# Fitting a nanobody to a RelE/ParE family toxin

The surface this nanobody covers has two neighbouring parts: a helical stretch with exposed hydrophobic side chains, and a strand leading out of a charged loop. It belongs to a RelE/ParE family toxin from a type II toxin-antitoxin system of Parabacteroides goldsteinii.

Target sequence: MWKNKLWRKKAIEYENLIYETVRQLTSGYLLNAEYPYLPTKDKRYRRAILPAHFILYRITKDRIEVLNILHQAVSITQAKKNRNIKP

Starting nanobody: QVQLVESGGGVVQAGGSLRLSCAASGSDLSTYLVAWYRQAPGNVRRLVAAISRSGSRTNYEDSVRGRFTISRDNAENTVSLQMNSLKPEDTAIYYCNVLFPDPRTGELRLSWGQGTQVTVSS

In silico complex, binder last:
Amino acid sequence: MWKNKLWRKKAIEYENLIYETVRQLTSGYLLNAEYPYLPTKDKRYRRAILPAHFILYRITKDRIEVLNILHQAVSITQAKKNRNIKP
Amino acid sequence: QVQLVESGGGVVQAGGSLRLSCAASGSDLSTYLVAWYRQAPGNVRRLVAAISRSGSRTNYEDSVRGRFTISRDNAENTVSLQMNSLKPEDTAIYYCNVLFPDPRTGELRLSWGQGTQVTVSS
């Protein structure tokens, strides 16, 4: 019983970290590095770093779009798959 | 609700200088990264420069690095873009913007000013 409670607490804490990292994009979204496997002229694909993951997001004219949350060991094959994400 | 007003645009000879200003009303810019974008006719808006909320970090498009300087004065709630050594290819409408959470949905949205025209003649 308490192990499930501990797992739920840790999952909630990680979900809160993800949410806060997205919210903190208001202070840093143009300072985060371009995602190197989806290069564009306007560098619209960027990543925000988490402890074991990163948040892949896209800058559009009107908003930020969170596309995926990926392990930092993502292969080049998976990165090319993400490039097919369209607006 | 953030309302942004750009000023300082105009017509200038190549090699000249202009200083753009972005002022906000109804909101405190000191909590946000602020950016300048520009849009030439027939093109999309593109990033020119960005400045962190404290002013300690900046980012510039390669074509303006060393010629343009973004700065902020949080006490006066303004962000400025000093543009030196202007070239005809710098001709565009210049916009400042902030990314803010929509108060109804929490979605992160870009708020834009009306823009200020910069025209560089050769």
């Amino acid at each position: 019983m308490w192990k499930n409670k501990l797992w739920r607490k840790k999952a909630i804490e990680y979900e809160n970290l993800i949410y806060e990292t997205v919210r903190q994009l208001t202070s840093g979204y143009l300072l985060n590095a371009e995602y190197p496997y989806l290069p564009t002229k306007d560098k619209r694909y960027r990543r925000a770093i988490l402890p074991a993951h990163f948040i892949l997001y896209r800058i559009t004219k009107d908003r930020i779009e969170v596309l995926n949350i990926l392990h930092q060991a993502v292969s080049i094959t998976q990165a090319k798959k993400n490039r097919n994400i369209k607006p | 609700q953030v309302q942004l007003v750009e000023s300082g645009g105009g017509v200038v000879q190549a090699g000249g200088s202009l200083r753009l200003s972005c002022a906000a009303s109804g909101s405190d810019l000191s909590t946000y990264l602020v950016a300048w974008y520009r849009q030439a006719p027939g093109n999309v808006r593109r990033l020119v420069a960005a400045i962190s909320r404290s002013g300690s970090r900046t980012n510039y498009e390669d074509s303006v690095r060393g010629r343009f300087t973004i700065s902020r004065d949080n006490a006066e709630n303004t962000v400025s873009l000093q543009m030196n050594s202007l070239k005809p290819e710098d001709t565009a409408i210049y916009y400042c913007n902030v990314l803010f959470p929509d108060p109804r949905t929490g979605e992160l949205r870009l708020s834009w000013g009306q823009g200020t025209q910069v025209t560089v003649s050769s």

Every structure and binding effect described here comes from computation, not measurement. Residues are numbered sequentially along each chain, without an antibody numbering scheme. Each candidate carries mutations in the nanobody and is compared with the baseline, the best design up to that point.

## Candidate 1

Q: What does p.Leu99Val, a shorter side chain in CDR3, do?

A: The candidate is expected to be a stronger binder and becomes the baseline. Leu99 lies against target Leu25, Thr26, Tyr29 and Ile64, and valine keeps all but Leu25. Binder Leu110 also trades target Tyr29 for Arg63. A compact, branched side chain may fit better where the target's helix and strand meet.

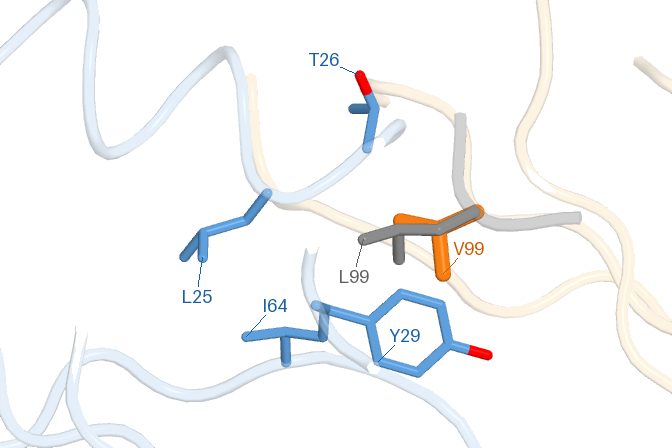
The mutation p.Leu99Val beside target Leu25, Thr26, Tyr29 and Ile64, with the old side chain gray, the new one orange and target residues blue. Here and below, any dashes link polar atoms that lie close in one sampled model; only those that persist from model to model count as bonds in the text.

## Candidate 2

Q: How does p.Pro101Ile + p.Arg109Met, both in CDR3, fare?

A: A stronger binder is expected, and both mutations carry forward. Pro101 only grazes target Thr26, whereas isoleucine rests against Arg23 and Thr26. Methionine replaces a positive charge near target Arg63 with a neutral chain lying along it. Added contact and relief of repulsion are both plausible causes, and the pairing cannot separate them.

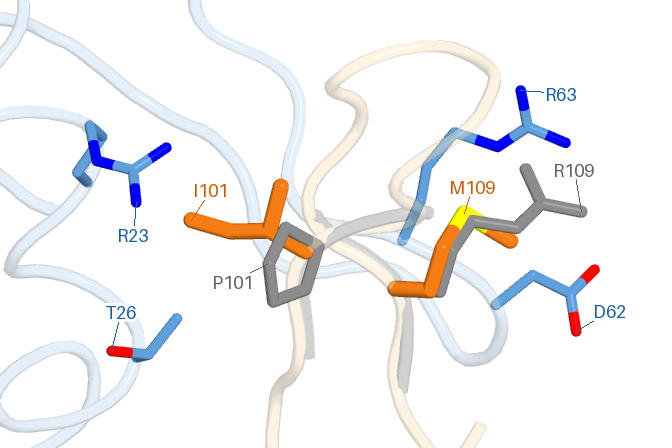
The mutations p.Pro101Ile + p.Arg109Met with target Arg23, Thr26, Asp62 and Arg63.

## Candidate 3

Q: What follows from p.Leu33Gln in CDR1?

A: This candidate is expected to be a much weaker binder. Leu33 nestles against the target from Ser27 to Leu31, and its backbone hydrogen-bonds to that of Thr26. With glutamine, no reliable complex emerges. A polar amide probably suits this largely hydrophobic site poorly.

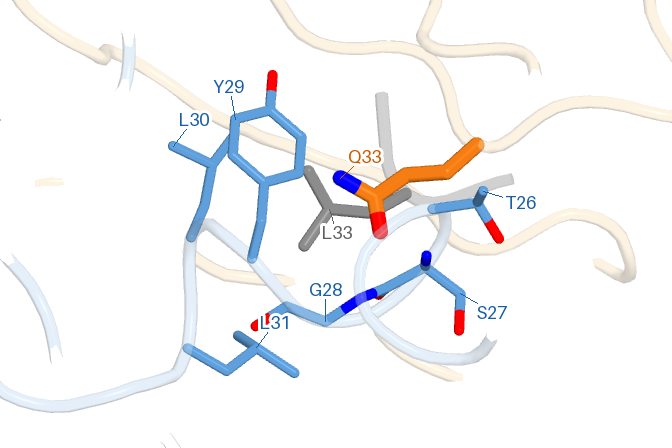
The mutation p.Leu33Gln with target Thr26 through Leu31.

## Candidate 4

Q: What is the effect of reversing a CDR2 charge with p.Arg57Glu?

A: Predicted binding is about the same, so the baseline stays. Arg57 leans on target Leu31, which glutamate hardly reaches, and binder Leu33 loses touch with target Gly28. Neither the charge nor these contacts appear to matter much.

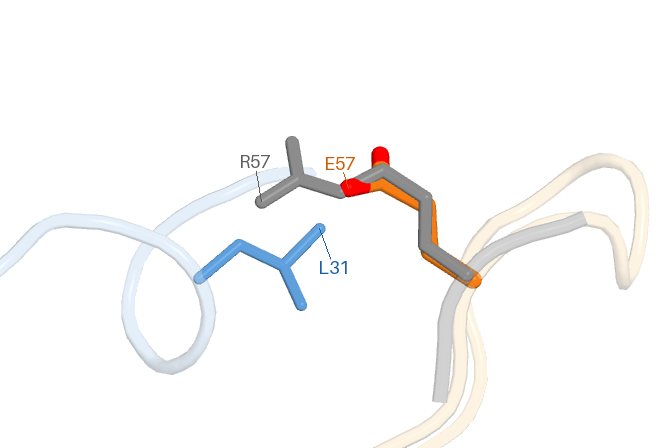
The mutation p.Arg57Glu beside target Leu31.

## Candidate 5

Q: How does p.Leu110Arg in CDR3 compare?

A: It is expected to be a comparable binder and is not adopted. Like leucine, arginine lies along target Lys61 to Ile64 and keeps the backbone hydrogen bond with Asp62. It adds hydrogen bonds to target Tyr29 and the Thr60 backbone. However, binder Tyr37 loses its bond to Tyr29, Asn59 its bond to target Leu30, and Leu33 its contact with Gly28. Gains and losses may cancel.

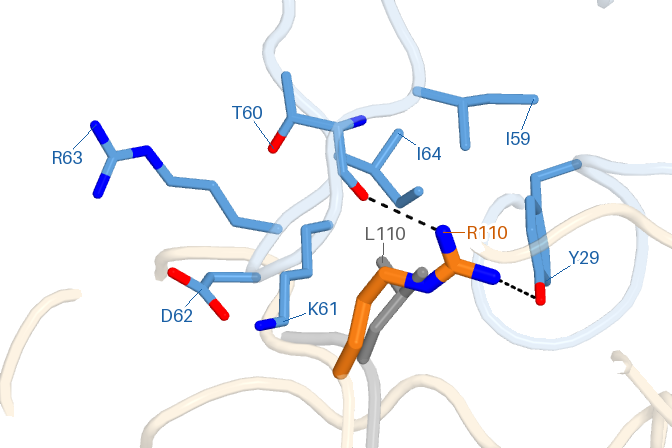
The mutation p.Leu110Arg with target Tyr29 and Ile59 through Ile64.

## Candidate 6

Q: What happens with p.Leu33Ile, which swaps one isomer for another?

A: The expectation is a far weaker binder. Leucine's fit against target Ser27 to Leu31 gives way to a complex that cannot be modelled with confidence. Isoleucine is similarly hydrophobic but branches closer to the backbone, so this site seems to select for shape.

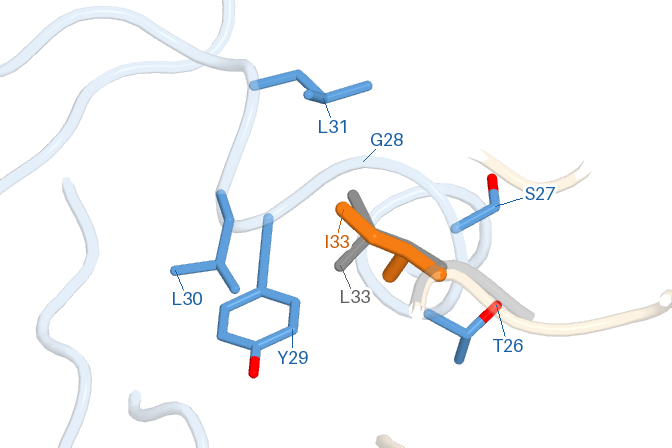
The mutation p.Leu33Ile with target Thr26 through Leu31.

## Candidate 7

Q: What does p.Asn59Leu in CDR2 do?

A: It yields what is expected to be a stronger binder, now the baseline. Asparagine hydrogen-bonds to the backbone of target Leu30, while leucine meets the side chains of Leu30 and Leu31. Covering these exposed leucines apparently outweighs losing that bond, along with the contacts of binder Ala50 with Leu30 and Leu33 with Gly28.

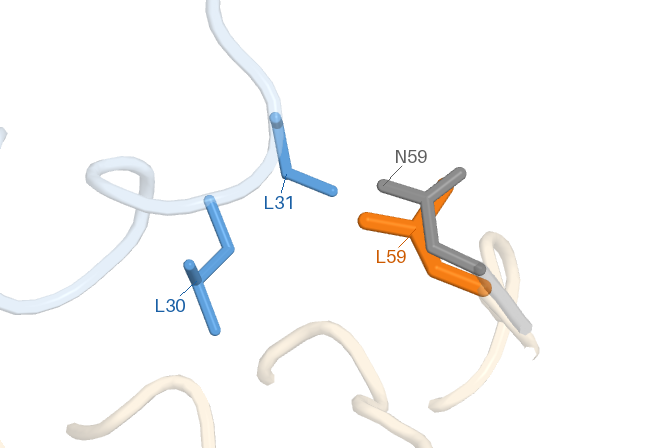
The mutation p.Asn59Leu beside target Leu30 and Leu31.

## Candidate 8

Q: How does an aromatic ring, p.Met109Tyr, affect CDR3?

A: The candidate is expected to be a weaker binder, and methionine stays. Both side chains rest against target Arg63, so the contacts do not explain the difference. Methionine's flexible chain may adapt better than a rigid ring.

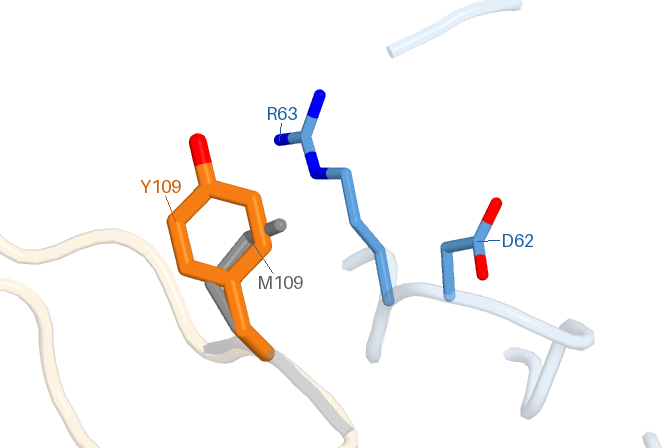
The mutation p.Met109Tyr with target Asp62 and Arg63.

## Candidate 9

Q: What comes of p.Ile101Trp + p.Leu110Glu?

A: A much weaker binder is expected. In the baseline, Ile101 touches target Arg23 and Thr26, and Leu110 follows Lys61 to Ile64. The candidate has no trustworthy placement. Tryptophan may be too bulky, or glutamate may be repelled by target Asp62, but neither is tested alone.

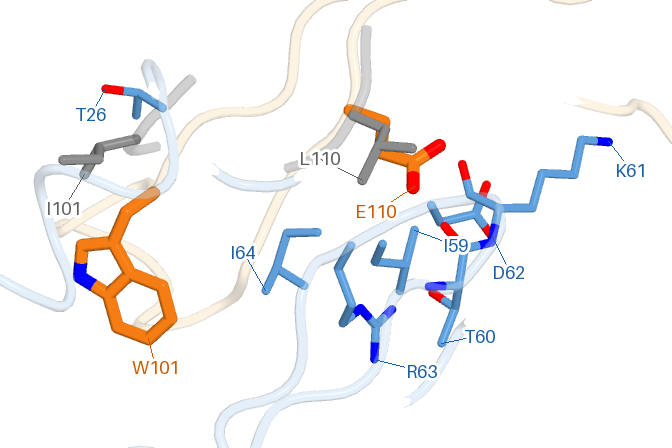
The mutations p.Ile101Trp + p.Leu110Glu, overlaid on the baseline's pose, with target Thr26 and Ile59 through Ile64.

## Candidate 10

Q: And p.Val99Pro + p.Ile101Arg, also in CDR3?

A: This pair is expected to make a far weaker binder. Proline keeps target Thr26 and Tyr29 but loses Ile64. Arginine only brushes Arg23 and Thr26, bringing a positive charge toward another. Binder Leu33 loses its backbone bond to Thr26 and its contacts with Tyr29 and Leu30. New contacts from binder Leu110 to Tyr29 and Trp112 to Lys61 seem insufficient to compensate.

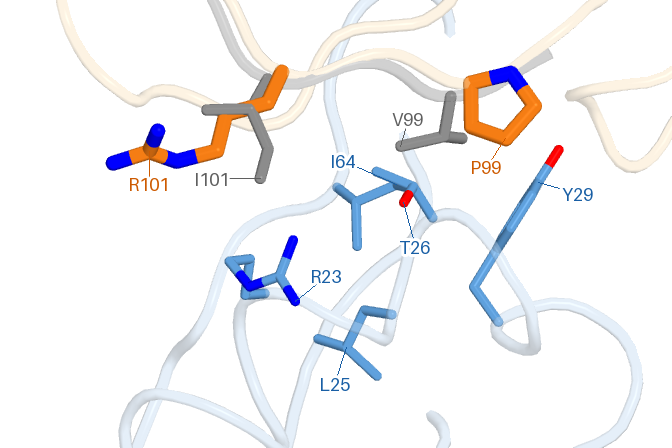
The mutations p.Val99Pro + p.Ile101Arg with target Arg23, Leu25, Thr26, Tyr29 and Ile64.

## Candidate 11

Q: What does p.Met109Pro do?

A: It is expected to be a much weaker binder. The modelled pose changes, and residue 109 leaves target Arg63 for His71 and Val74. In the baseline, its neighbours Leu108 and Leu110 form backbone hydrogen bonds with target Ile64 and Asp62. Proline's constrained backbone probably disrupts this strand-like pairing.

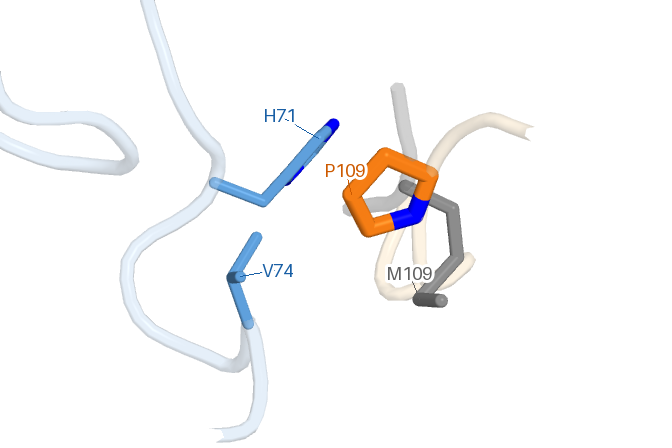
The mutation p.Met109Pro, with the baseline binder overlaid on the candidate's pose, beside target His71 and Val74.

## Candidate 12

Q: How does restoring leucine with p.Val99Leu fare on the current baseline?

A: The result is expected to be a weaker binder. Leucine regains target Leu25, but Tyr29 of the target loses its contact with binder Leu33 and its hydrogen bond to Tyr37. Binder Leu110 shifts from Lys61 to Tyr29. The longer side chain may unsettle the packing around that tyrosine, in agreement with candidate 1.

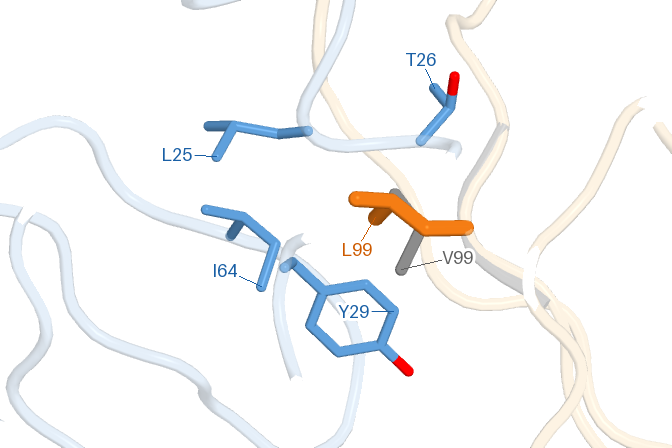
The mutation p.Val99Leu with target Leu25, Thr26, Tyr29 and Ile64.

## Candidate 13

Q: What does p.Val99Pro do by itself?

A: A weaker binder is expected here. Proline again misses target Ile64, and binder Leu33 loses its backbone bond to Thr26. Target Tyr29 gains binder Leu110 but parts from Leu33 and Tyr37. Smallness alone evidently does not suffice at 99. The decline is milder than in candidate 10, suggesting that Arg101 adds its own penalty there.

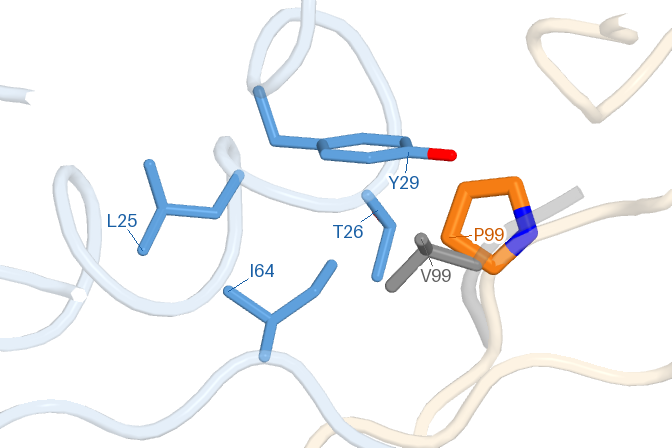
The mutation p.Val99Pro with target Leu25, Thr26, Tyr29 and Ile64.

## Candidate 14

Q: What follows from p.Tyr32Ile + p.Ala35Ile in CDR1?

A: The candidate is expected to be a far weaker binder. In the baseline, Tyr32 sits against target Thr26, and Ala35 just reaches Tyr29 and Leu30. With both replaced, the model finds no dependable arrangement. Loss of the ring or crowding at 35 could be responsible.

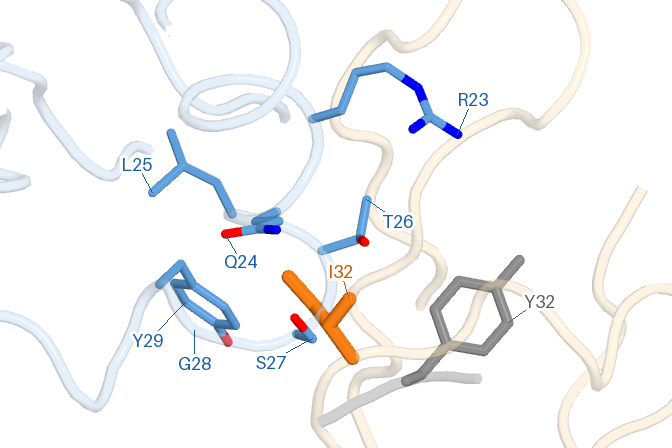
The mutation p.Tyr32Ile, overlaid on the baseline's pose, with target Arg23 through Tyr29.

## Candidate 15

Q: How does p.Asn97Gly + p.Met109Gln in CDR3 compare?

A: Together they are expected to give a much weaker binder. Glycine removes the side chain that hydrogen-bonds to target Tyr29, and glutamine makes the partner of target Arg63 more polar. The complex becomes too uncertain to interpret, and the blame cannot be divided.

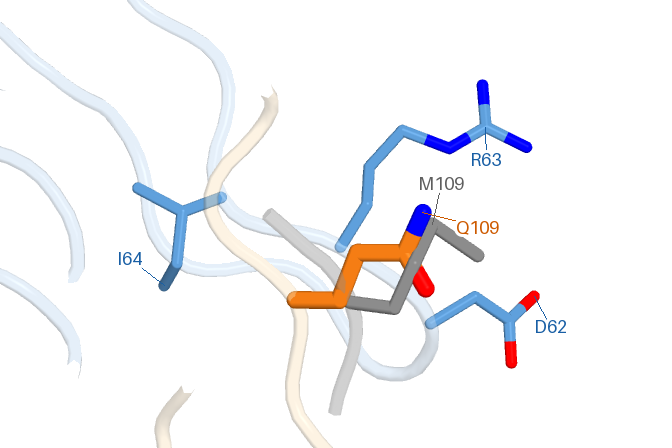
The mutation p.Met109Gln, overlaid on the baseline's pose, with target Asp62, Arg63 and Ile64.

## Candidate 16

Q: What is the effect of p.Leu33Thr?

A: It is expected to be a far weaker binder. Threonine touches target Ser27 and hydrogen-bonds to its backbone, but gives up Tyr29, Leu30, Leu31 and the bond to Thr26. Binder Tyr37, Arg53 and Arg57 also lose their links to Tyr29, Ser27 and Leu31, respectively. As with glutamine and isoleucine, the likely problem is losing leucine's combination of shape and hydrophobicity.

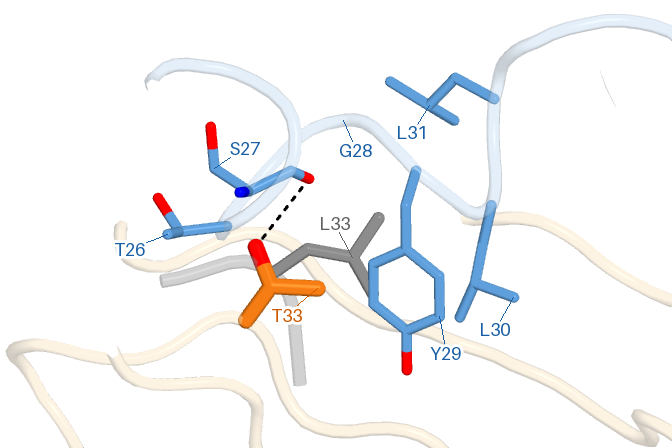
The mutation p.Leu33Thr with target Thr26 through Leu31.

## Candidate 17

Q: What comes of p.Arg57Lys + p.Leu110Phe?

A: The expected outcome is a weaker binder. Lysine preserves the contact with target Leu31. Phenylalanine keeps the backbone bond with Asp62 and reaches target Tyr29 and Ile59, but leaves Arg63. Meanwhile, hydrogen bonds from binder Leu33 to Thr26 and Asn97 to Tyr29 disappear. The ring may crowd Tyr29, although neither mutation is isolated.

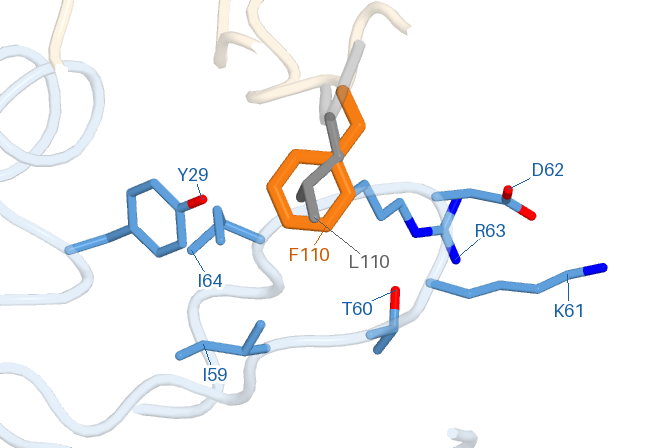
The mutation p.Leu110Phe with target Tyr29 and Ile59 through Ile64.

## Candidate 18

Q: What happens when p.Leu59Asn + p.Val99Leu restores two starting residues?

A: A much weaker binder is expected. Asparagine trades packing against target Leu30 and Leu31 for its former backbone bond, and Leu99 regains Leu25. Some minor contacts return, but binder Leu33 loses Tyr29 and its bond to Thr26, and Tyr37 loses its bond to Tyr29. The drop exceeds that of p.Val99Leu alone, supporting a separate benefit from Leu59.

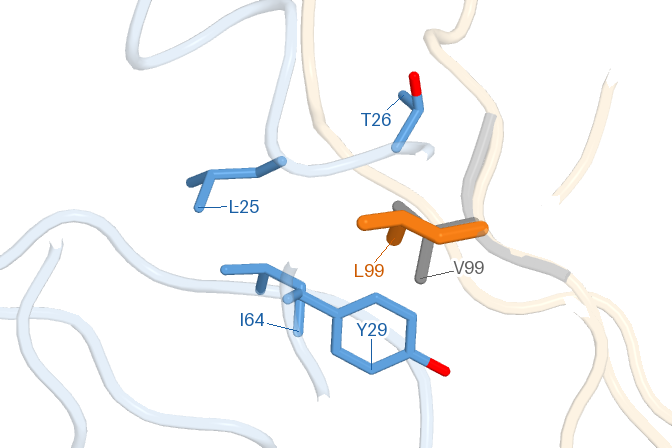
The mutation p.Val99Leu with target Leu25, Thr26, Tyr29 and Ile64.

## Candidate 19

Q: What does trimming a methyl group with p.Ile101Val do?

A: The candidate is expected to be about as strong a binder, and isoleucine stays. Valine only skims target Arg23 and Thr26, so isoleucine's closer contact seems to add little.

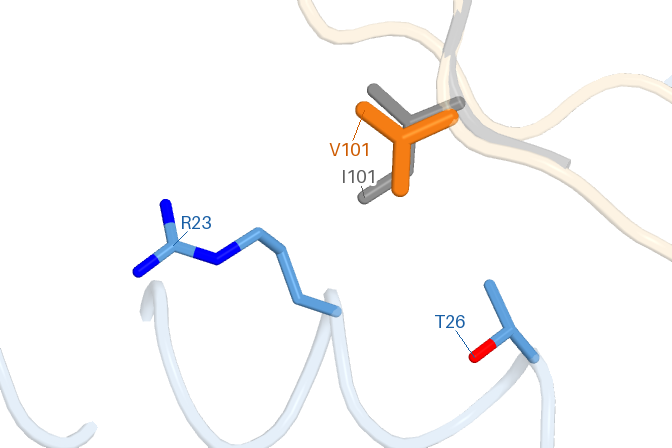
The mutation p.Ile101Val beside target Arg23 and Thr26.

## The resulting design

The best design is candidate 7, carrying p.Asn59Leu + p.Leu99Val + p.Pro101Ile + p.Arg109Met. It is expected to be a much stronger binder than the starting nanobody, and its interface is predicted with confidence.

Final sequence: QVQLVESGGGVVQAGGSLRLSCAASGSDLSTYLVAWYRQAPGNVRRLVAAISRSGSRTLYEDSVRGRFTISRDNAENTVSLQMNSLKPEDTAIYYCNVVFIDPRTGELMLSWGQGTQVTVSS

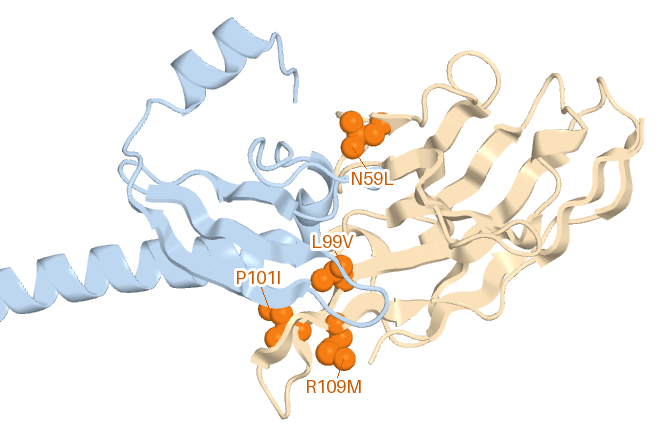
The whole final complex, with the target pale blue, the binder pale orange and side chains that differ from the start as orange spheres.

## What this target wants

On the target's helical stretch, the predictions favor closely fitted hydrophobic side chains. Binder position 33 needs leucine, with glutamine, isoleucine and threonine all strongly disfavored. Leucine at 59 covers target Leu30 and Leu31, and valine at 99 bridges Thr26, Tyr29 and Ile64. Binder Tyr37 and Asn97 supply hydrogen bonds to target Tyr29.

Along the target's loop and strand, the favored design pairs the backbones of binder Leu108 and Leu110 with Ile64 and Asp62, and sets a neutral, flexible methionine at 109 beside Arg63. There is some latitude: glutamate at 57, valine at 101 and arginine at 110 each leave predicted binding about unchanged.

The predictions argue against proline at 99 or 109, leucine at 99, tyrosine at 109 and probably arginine at 101. Above all, they favor preserving the fit around target Thr26 to Leu31, since new contacts do not help when that fit is lost.